# Nanobody design against a putative quinol monooxygenase from Shimia

Target sequence: MPVFVVVAEVEAGDGHEETMAAELDVLAKASRAEAGCVQYSLCEEEGAIGTWLIYEVWQSEMHWRQHLETDVFRAFKFDVLPNIGRLSARKFRLVR

Starting nanobody, numbered sequentially along the chain: EVQLVESGGGLVQAGGSLRLSCVASGIISGLDEIAWYRQPPGNERDWVATIDDEFIFYADSVKGRFTVSRDNAKNTLYLQMNSLEPEDTATYYCWDQDNNIWGQGTLVTVSS

Modelled complex:
Amino acid sequence: MPVFVVVAEVEAGDGHEETMAAELDVLAKASRAEAGCVQYSLCEEEGAIGTWLIYEVWQSEMHWRQHLETDVFRAFKFDVLPNIGRLSARKFRLVR
Amino acid sequence: EVQLVESGGGLVQAGGSLRLSCVASGIISGLDEIAWYRQPPGNERDWVATIDDEFIFYADSVKGRFTVSRDNAKNTLYLQMNSLEPEDTATYYCWDQDNNIWGQGTLVTVSS
Repeated sequence: MPVFVVVAEVEAGDGHEETMAAELDVLAKASRAEAGCVQYSLCEEEGAIGTWLIYEVWQSEMHWRQHLETDVFRAFKFDVLPNIGRLSARKFRLVR
Repeated sequence: EVQLVESGGGLVQAGGSLRLSCVASGIISGLDEIAWYRQPPGNERDWVATIDDEFIFYADSVKGRFTVSRDNAKNTLYLQMNSLEPEDTATYYCWDQDNNIWGQGTLVTVSS
């Protein structure tokens, strides 16, 4: 079955770069342990302090949807993120 | 520049209903992430609900009672609040994550 690919961009507000980095590390570690997580790569953007890219590969869209319902994701997205930055995500289909 | 203006707050008896509106001004091409938060008197801001593309998320405390919807023609996000409880008393804010823009808030008071 084709994998489900997500690319997320995260940007810290000014002065929140260290806090965001710590929060993303927690999120990435937990996410890698989730059922159906094939890859969860947290990357810093070269030349842009406070900007990250997350490259996610899930066995299926259902696994990614379950990820959105986890306590760690919900705490990050809804309780932490509004205070320190922003996140956007784009979904992709693997074609080769 | 995007601005968010909430309205529809007021005083309502427990068990009642209110519909809040969040009107976005400016050019919005496709709605990104817009959320409802609330701040009870003397307490921290709590998450209520979020529209994120095709997904709608609700806090457990409001699930089944509150419904988020939107009218793209009017650039308006709605929060329908049913079966209101005194614990729902708060100032309600809408928030645009991508632009980090908060509305001014609208006060909801639920009396027993």

All structures and binding effects here are computational predictions, not measurements.

## Trial 1: E to D at position 33

Changing E to D at position 33 is predicted to make the nanobody bind better than the starting design, the initial reference. This CDR1 residue keeps its salt bridge to target K77, while binder D52 gains contact with K77 and binder F55 with target L68. The shorter acid may let CDR2 settle closer. The variant becomes the reference.

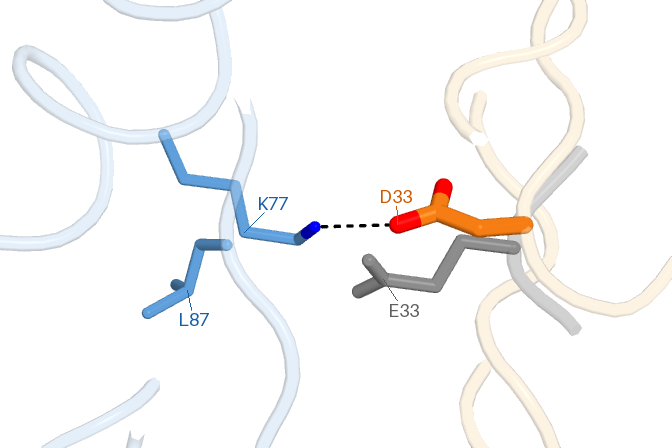
E to D at position 33 near target K77 and L87, with the old side chain gray, the new one orange and target residues blue. Each close-up shows one of several predicted models, with close polar atoms joined by dashes; some don't hold up in repeat predictions, and the text doesn't count them.

## Trial 2: E to D at position 54

As far as predicted binding goes, E to D at position 54 is detrimental. In CDR2, E54 forms salt bridges with target R65 and K91, despite the nearby negative charge of target E61. Shortening it may strain those links, but the variant has no reliable placement to check. The reference stays.

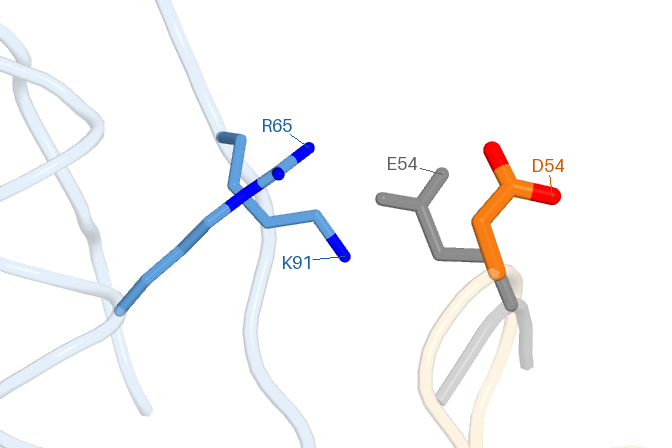
E to D at position 54, with target R65 and K91.

## Trial 3: F to L at position 55, Q to F at 97, D to Y at 98

With F to L at position 55, Q to F at 97 and D to Y at 98, modelled binding drops sharply. In the reference, CDR2's F55 rests against target W64, R65 and L68. In CDR3, Q97 and D98 hydrogen-bond to target L87 and R86, respectively. New aromatic rings could crowd that strand, but the binding geometry becomes uncertain and no single edit can be blamed. None is kept.

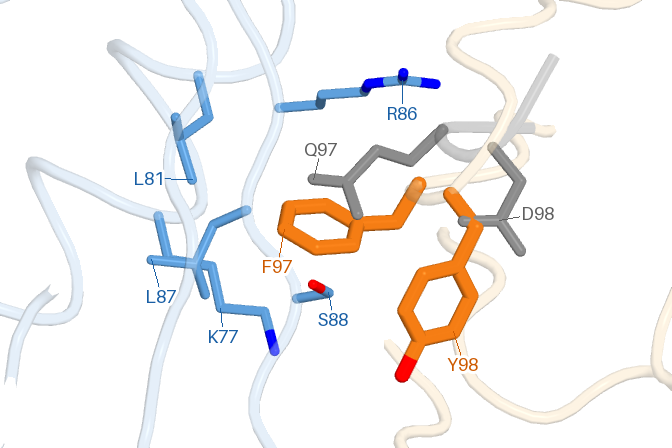
Q to F at position 97 and D to Y at 98, with target K77, L81, R86, L87 and S88.

## Trial 4: E to D at position 54, F to I at 55, D to S at 98

Together, E to D at position 54, F to I at 55 and D to S at 98 are predicted to strengthen binding. D54 keeps the salt bridge to target R65, loses the one to K91 and escapes the repulsion from E61. I55 retains target W64 and R65 but gives up L68, and S98 only grazes target R86.

Since D54 alone fared worse, its effect may depend on its neighbor, or the other edits may outweigh it. All three enter the reference.

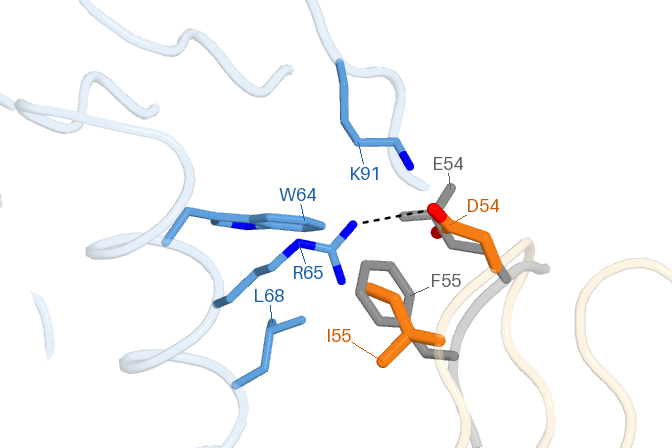
F to I at position 55 and E to D at 54, with target W64, R65, L68 and K91.

## Trial 5: F to K at position 57

For predicted binding, F to K at position 57 is strongly detrimental. This CDR2 ring lies against target L68 and F78, and the lysine variant finds no dependable orientation. A charge probably suits this nonpolar patch poorly, especially with the target's positive R74 nearby. F57 stays.

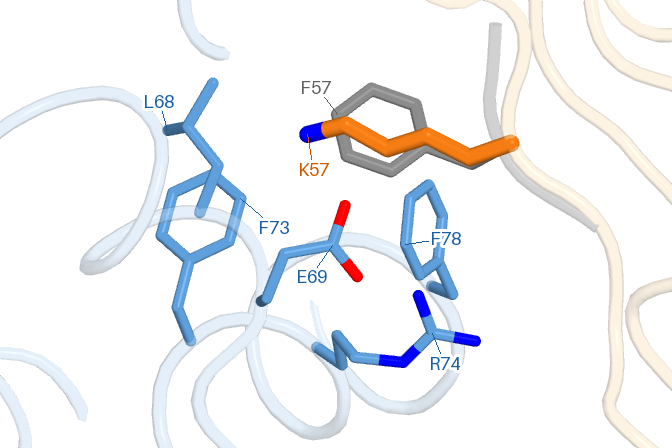
F to K at position 57, laid onto the reference pose, with target L68, E69, F73, R74 and F78.

## Trial 6: S to Q at position 98

On changing S to Q at position 98, computed binding drops. Where serine brushes target R86, glutamine hydrogen-bonds to the backbone of target L87. Binder D60 gains a salt bridge with target R74, but binder K63 also nears that like charge. Binder R45, D52 and W102 lose contacts with target N83, K77 and P82, respectively. The wider rearrangement may outweigh the new bonds, and S98 stays.

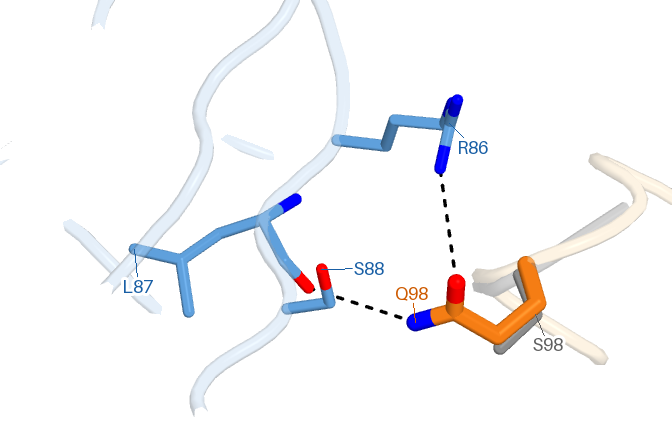
S to Q at position 98, with target R86, L87 and S88.

## Trial 7: S to T at position 98

Changing S to T at position 98 leaves the nanobody's predicted binding about the same. Threonine makes no lasting target contact, and binder I55 picks up target L68. The binder's R45 and W102 contacts vanish here too, so those losses alone are unlikely to explain the glutamine result. The reference is unchanged.

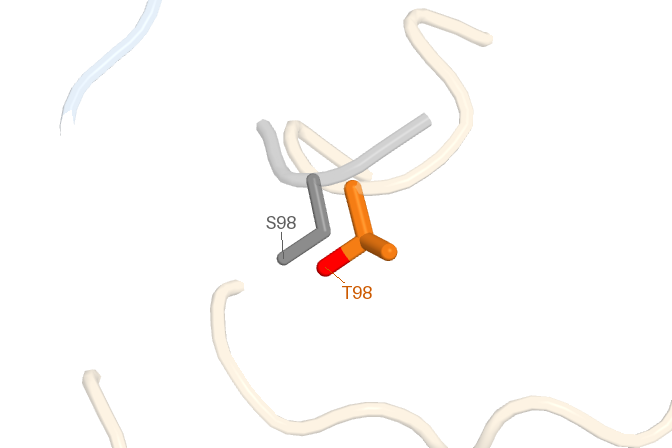
S to T at position 98, with no target residue close enough to draw.

## Trial 8: W to R at position 95

In terms of modelled binding, W to R at position 95 is highly detrimental. CDR3's W95 sits against target P82. Arginine still reaches that proline and adds a hydrogen bond to the backbone of target G85, but the nanobody shifts, losing contacts with target N83, K77 and R86. A broad ring probably seats on proline better than a flexible, charged chain. W95 stays.

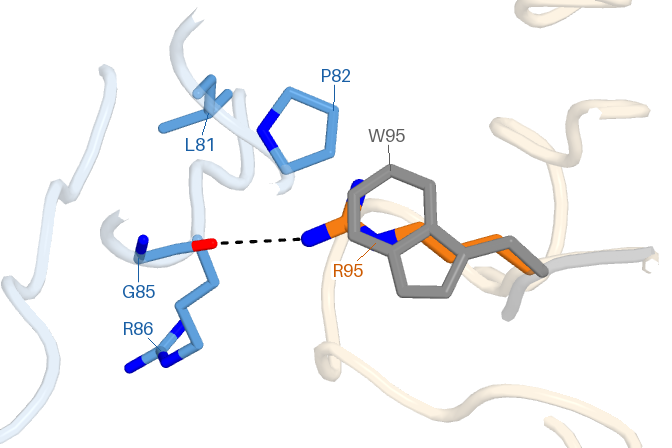
W to R at position 95, with target L81, P82, G85 and R86.

## Trial 9: D to R at position 33

With D to R at position 33, predicted binding falls. The salt bridge to target K77 gives way to contact with target S88, and binder W102 leaves target P82. Binder D60 pairs with target R74, though binder K63 approaches the same positive charge. An acid appears the better partner for K77, and D33 stays.

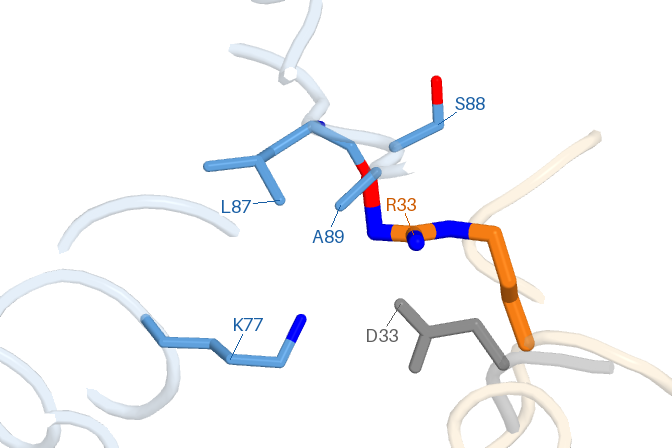
D to R at position 33, with target K77, L87, S88 and A89.

## Trial 10: Q to T at position 97

Changing Q to T at position 97 is predicted to make the nanobody bind much better. Q97 leans on target R86 and hydrogen-bonds to the backbone of L87, whereas T97 bonds to L87 backbone to backbone. Threonine favors extended conformations and may help CDR3 align with this strand. Binder D52 trades close packing against target K77 for a salt bridge with K91, and binder W95 reaches target L81. T97 joins the reference.

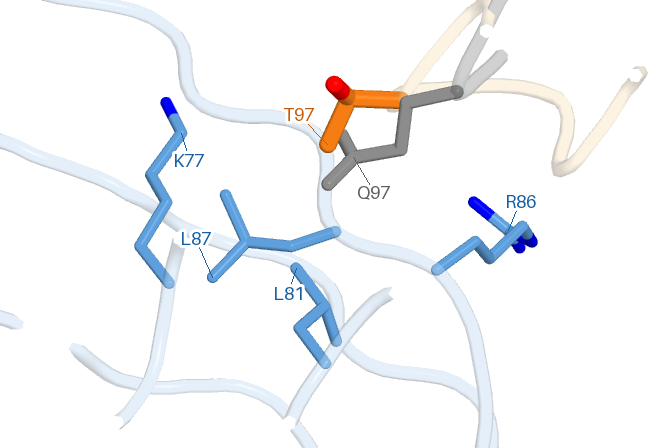
Q to T at position 97, with target K77, L81, R86 and L87.

## Trial 11: D to G at position 32

As far as computed binding goes, D to G at position 32 is very detrimental. Neither residue makes a persistent target contact, yet binder D52 loses its salt bridge to target K77. The effect is probably indirect: glycine may loosen CDR1 and disturb the neighboring loop. D32 stays.

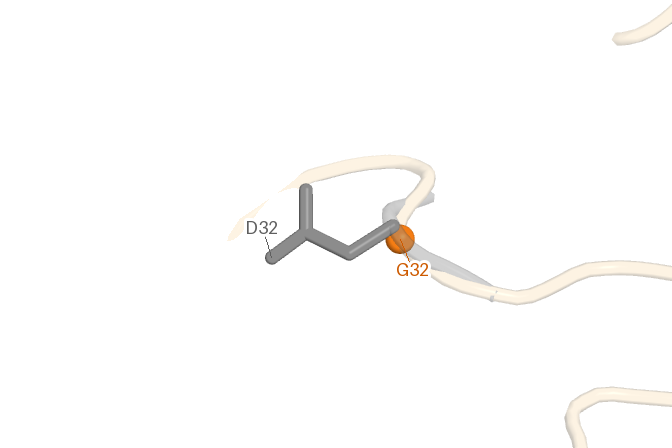
D to G at position 32, with no target residue within drawing range.

## Trial 12: I to K at position 55, W to F at 95, N to H at 100

After I to K at position 55, W to F at 95 and N to H at 100, modelled binding falls steeply. In the reference, I55 meets target W64 and R65, W95 covers target L81 and P82, and CDR3's N100 skims target G85 and R86. The variant cannot be placed reliably. A positive charge beside R65 and a smaller ring over P82 are both plausible causes, but neither is isolated. None is kept.

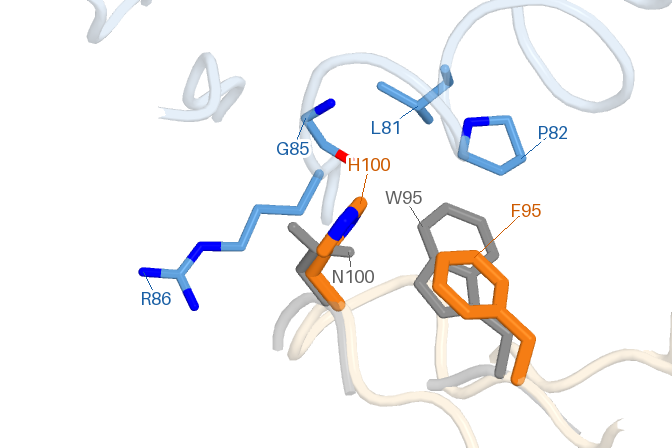
N to H at position 100 and W to F at 95, with target L81, P82, G85 and R86.

## Trial 13: T to L at position 97

Changing T to L at position 97 is predicted to make the nanobody bind much worse. No trustworthy arrangement emerges to replace threonine's backbone pairing with target L87. Both leucine and glutamine fare worse than threonine, suggesting that this site prefers a compact side chain branched near the backbone. T97 stays.

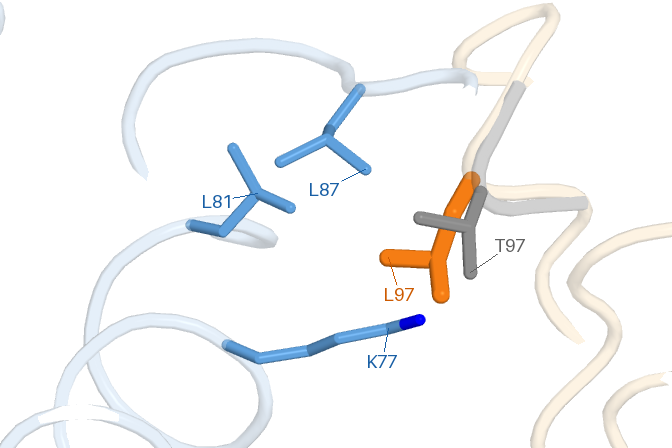
T to L at position 97, laid onto the reference pose, with target K77, L81 and L87.

## Trial 14: W to Q at position 95

For predicted binding, W to Q at position 95 is strongly detrimental. Glutamine loses target L81 and scarcely reaches P82, although binder N100 gains a hydrogen bond to the backbone of target G85. As with arginine, a polar bond seems a poor exchange for tryptophan's nonpolar surface. W95 stays.

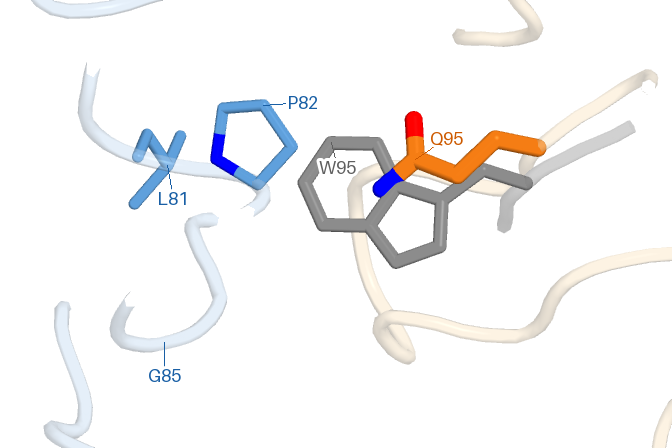
W to Q at position 95, with target L81, P82 and G85.

## Trial 15: I to F at position 55

With I to F at position 55, computed binding drops sharply. Both residues contact target W64 and R65, but with phenylalanine restored, binder D54 loses its salt bridge to R65, while binder F57 gains contact with target E69. The ring may keep the short D54 from its partner, which would also fit trials 2 and 4. I55 stays.

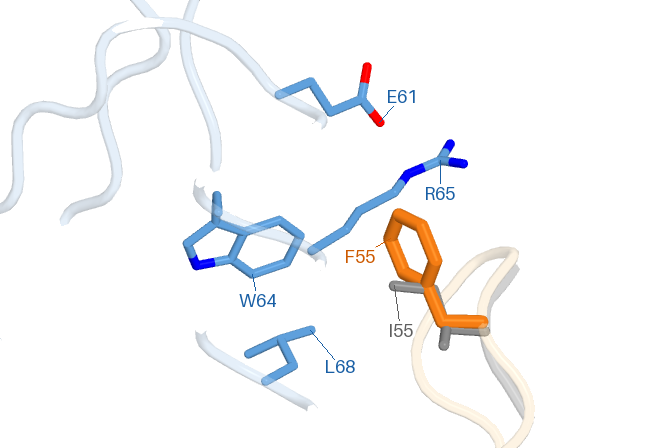
I to F at position 55, with target E61, W64, R65 and L68.

## Trial 16: N to G at position 100

Changing N to G at position 100 is predicted to make the nanobody bind better. N100 lightly touches target G85 and R86, glycine only brushes R86, and binder W95 loses target L81. The contacts do not explain the gain, though glycine may ease the turn in CDR3. G100 joins the reference.

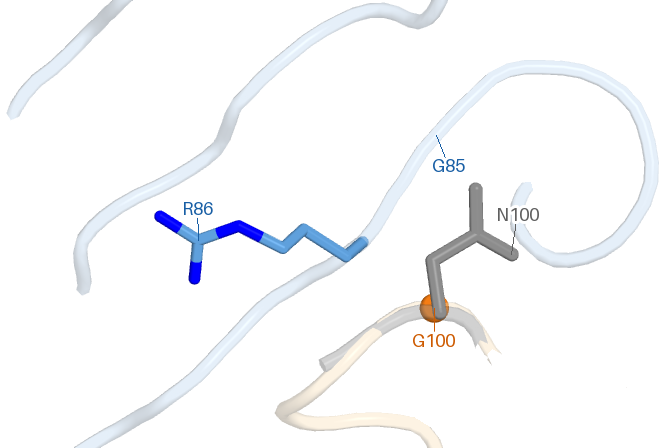
N to G at position 100, with target G85 and R86.

## Trial 17: D to N at position 53, F to I at 57, S to Q at 98

As far as modelled binding goes, combining D to N at position 53, F to I at 57 and S to Q at 98 is highly detrimental. Neutralizing position 53 in CDR2 removes its salt bridge to target K91, and I57 keeps target F78 but loses L68. Q98 preserves the backbone hydrogen bond that S98 now makes to target R86 and adds contact with S88. Any of the edits could contribute, and none is kept.

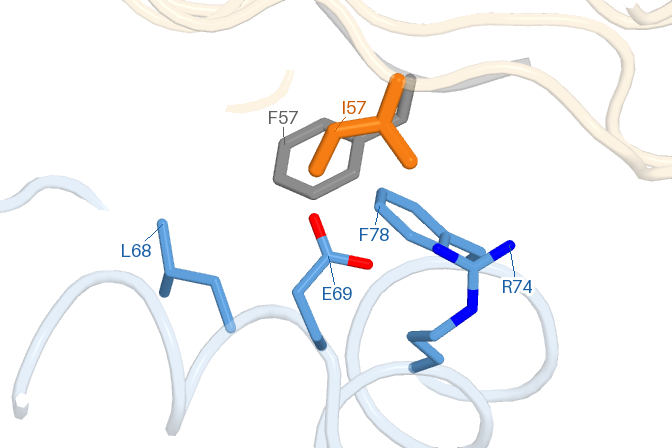
F to I at position 57, with target L68, E69, R74 and F78.

## Trial 18: T to N at position 50

On changing T to N at position 50, predicted binding falls steeply. Both CDR2 residues touch target F78, but asparagine is more polar and lacks threonine's methyl group, so it probably fits the ring less well. Binder D52 loses its salt bridge to target K91 and binder I55 leaves target W64, although binder W95 regains target L81. T50 stays.

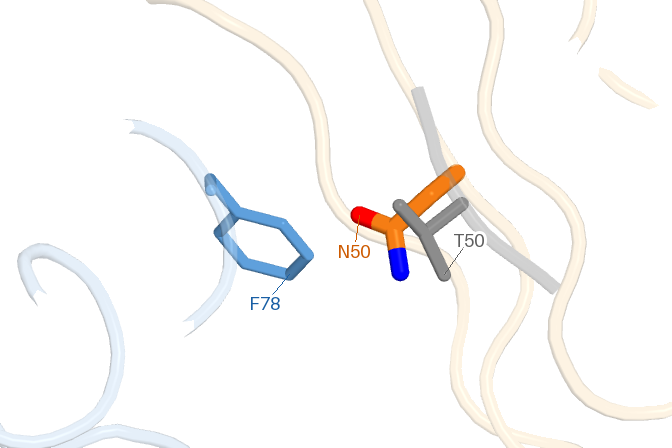
T to N at position 50, with target F78.

## Trial 19: S to N at position 98

Changing S to N at position 98 makes no real difference to predicted binding. Asparagine keeps the backbone hydrogen bond to target R86, adds one to the backbone of L87 and touches S88. Binder D52 loses its salt bridge to target K91, perhaps offsetting those gains. S98 stays.

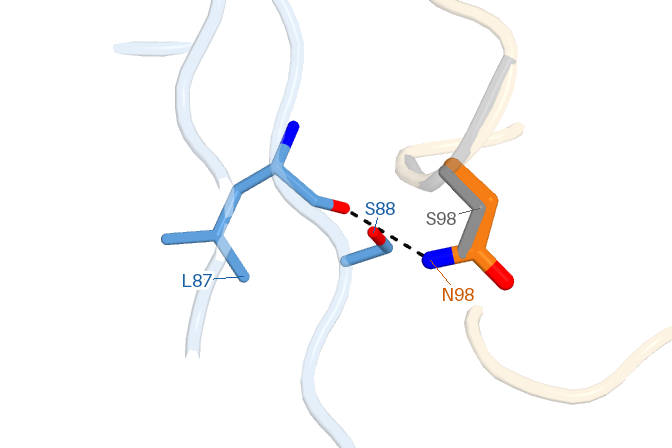
S to N at position 98, with target L87 and S88.

## The resulting design

The best design is the reference from trial 16, carrying D33, D54, I55, T97, S98 and G100. Its interface is modelled with confidence, and it is predicted to bind far better than the starting nanobody.

Final sequence: EVQLVESGGGLVQAGGSLRLSCVASGIISGLDDIAWYRQPPGNERDWVATIDDDIIFYADSVKGRFTVSRDNAKNTLYLQMNSLEPEDTATYYCWDTSNGIWGQGTLVTVSS

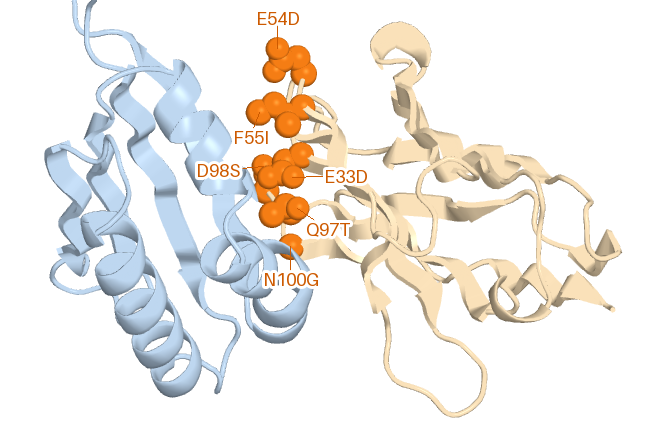
The whole final complex, with the target pale blue, the binder pale orange and side chains that differ from the start as orange spheres.

## What this target wants from a binder

The predictions favor nonpolar cover for the target's helices. Binder Y37, W47, T50 and F57 surround target F78, with F57 also reaching L68, while binder Y37, W95 and W102 meet target P82. Aromatic rings at 57 and 95 and threonine at 50 fare better than the polar or charged replacements tried. The framework contacts at 37, 47 and 102 remain untested.

Around that core, the predictions favor acids facing the target's positive charges: binder D33 and D52 for K77, D52 and D53 for K91, and D54 for R65. Next to D54, isoleucine at 55 suits target W64 and R65 better than phenylalanine.

Along the target's R86 and L87 strand, the predictions favor backbone pairing and small CDR3 side chains: threonine at 97, serine, threonine or asparagine at 98, and glycine at 100. They disfavor longer side chains at 97 and 98, a positive charge at 33 or 57, and glycine in place of D32, which appears to support the interface indirectly. An added hydrogen bond does not reliably improve predicted binding when surrounding contacts are lost.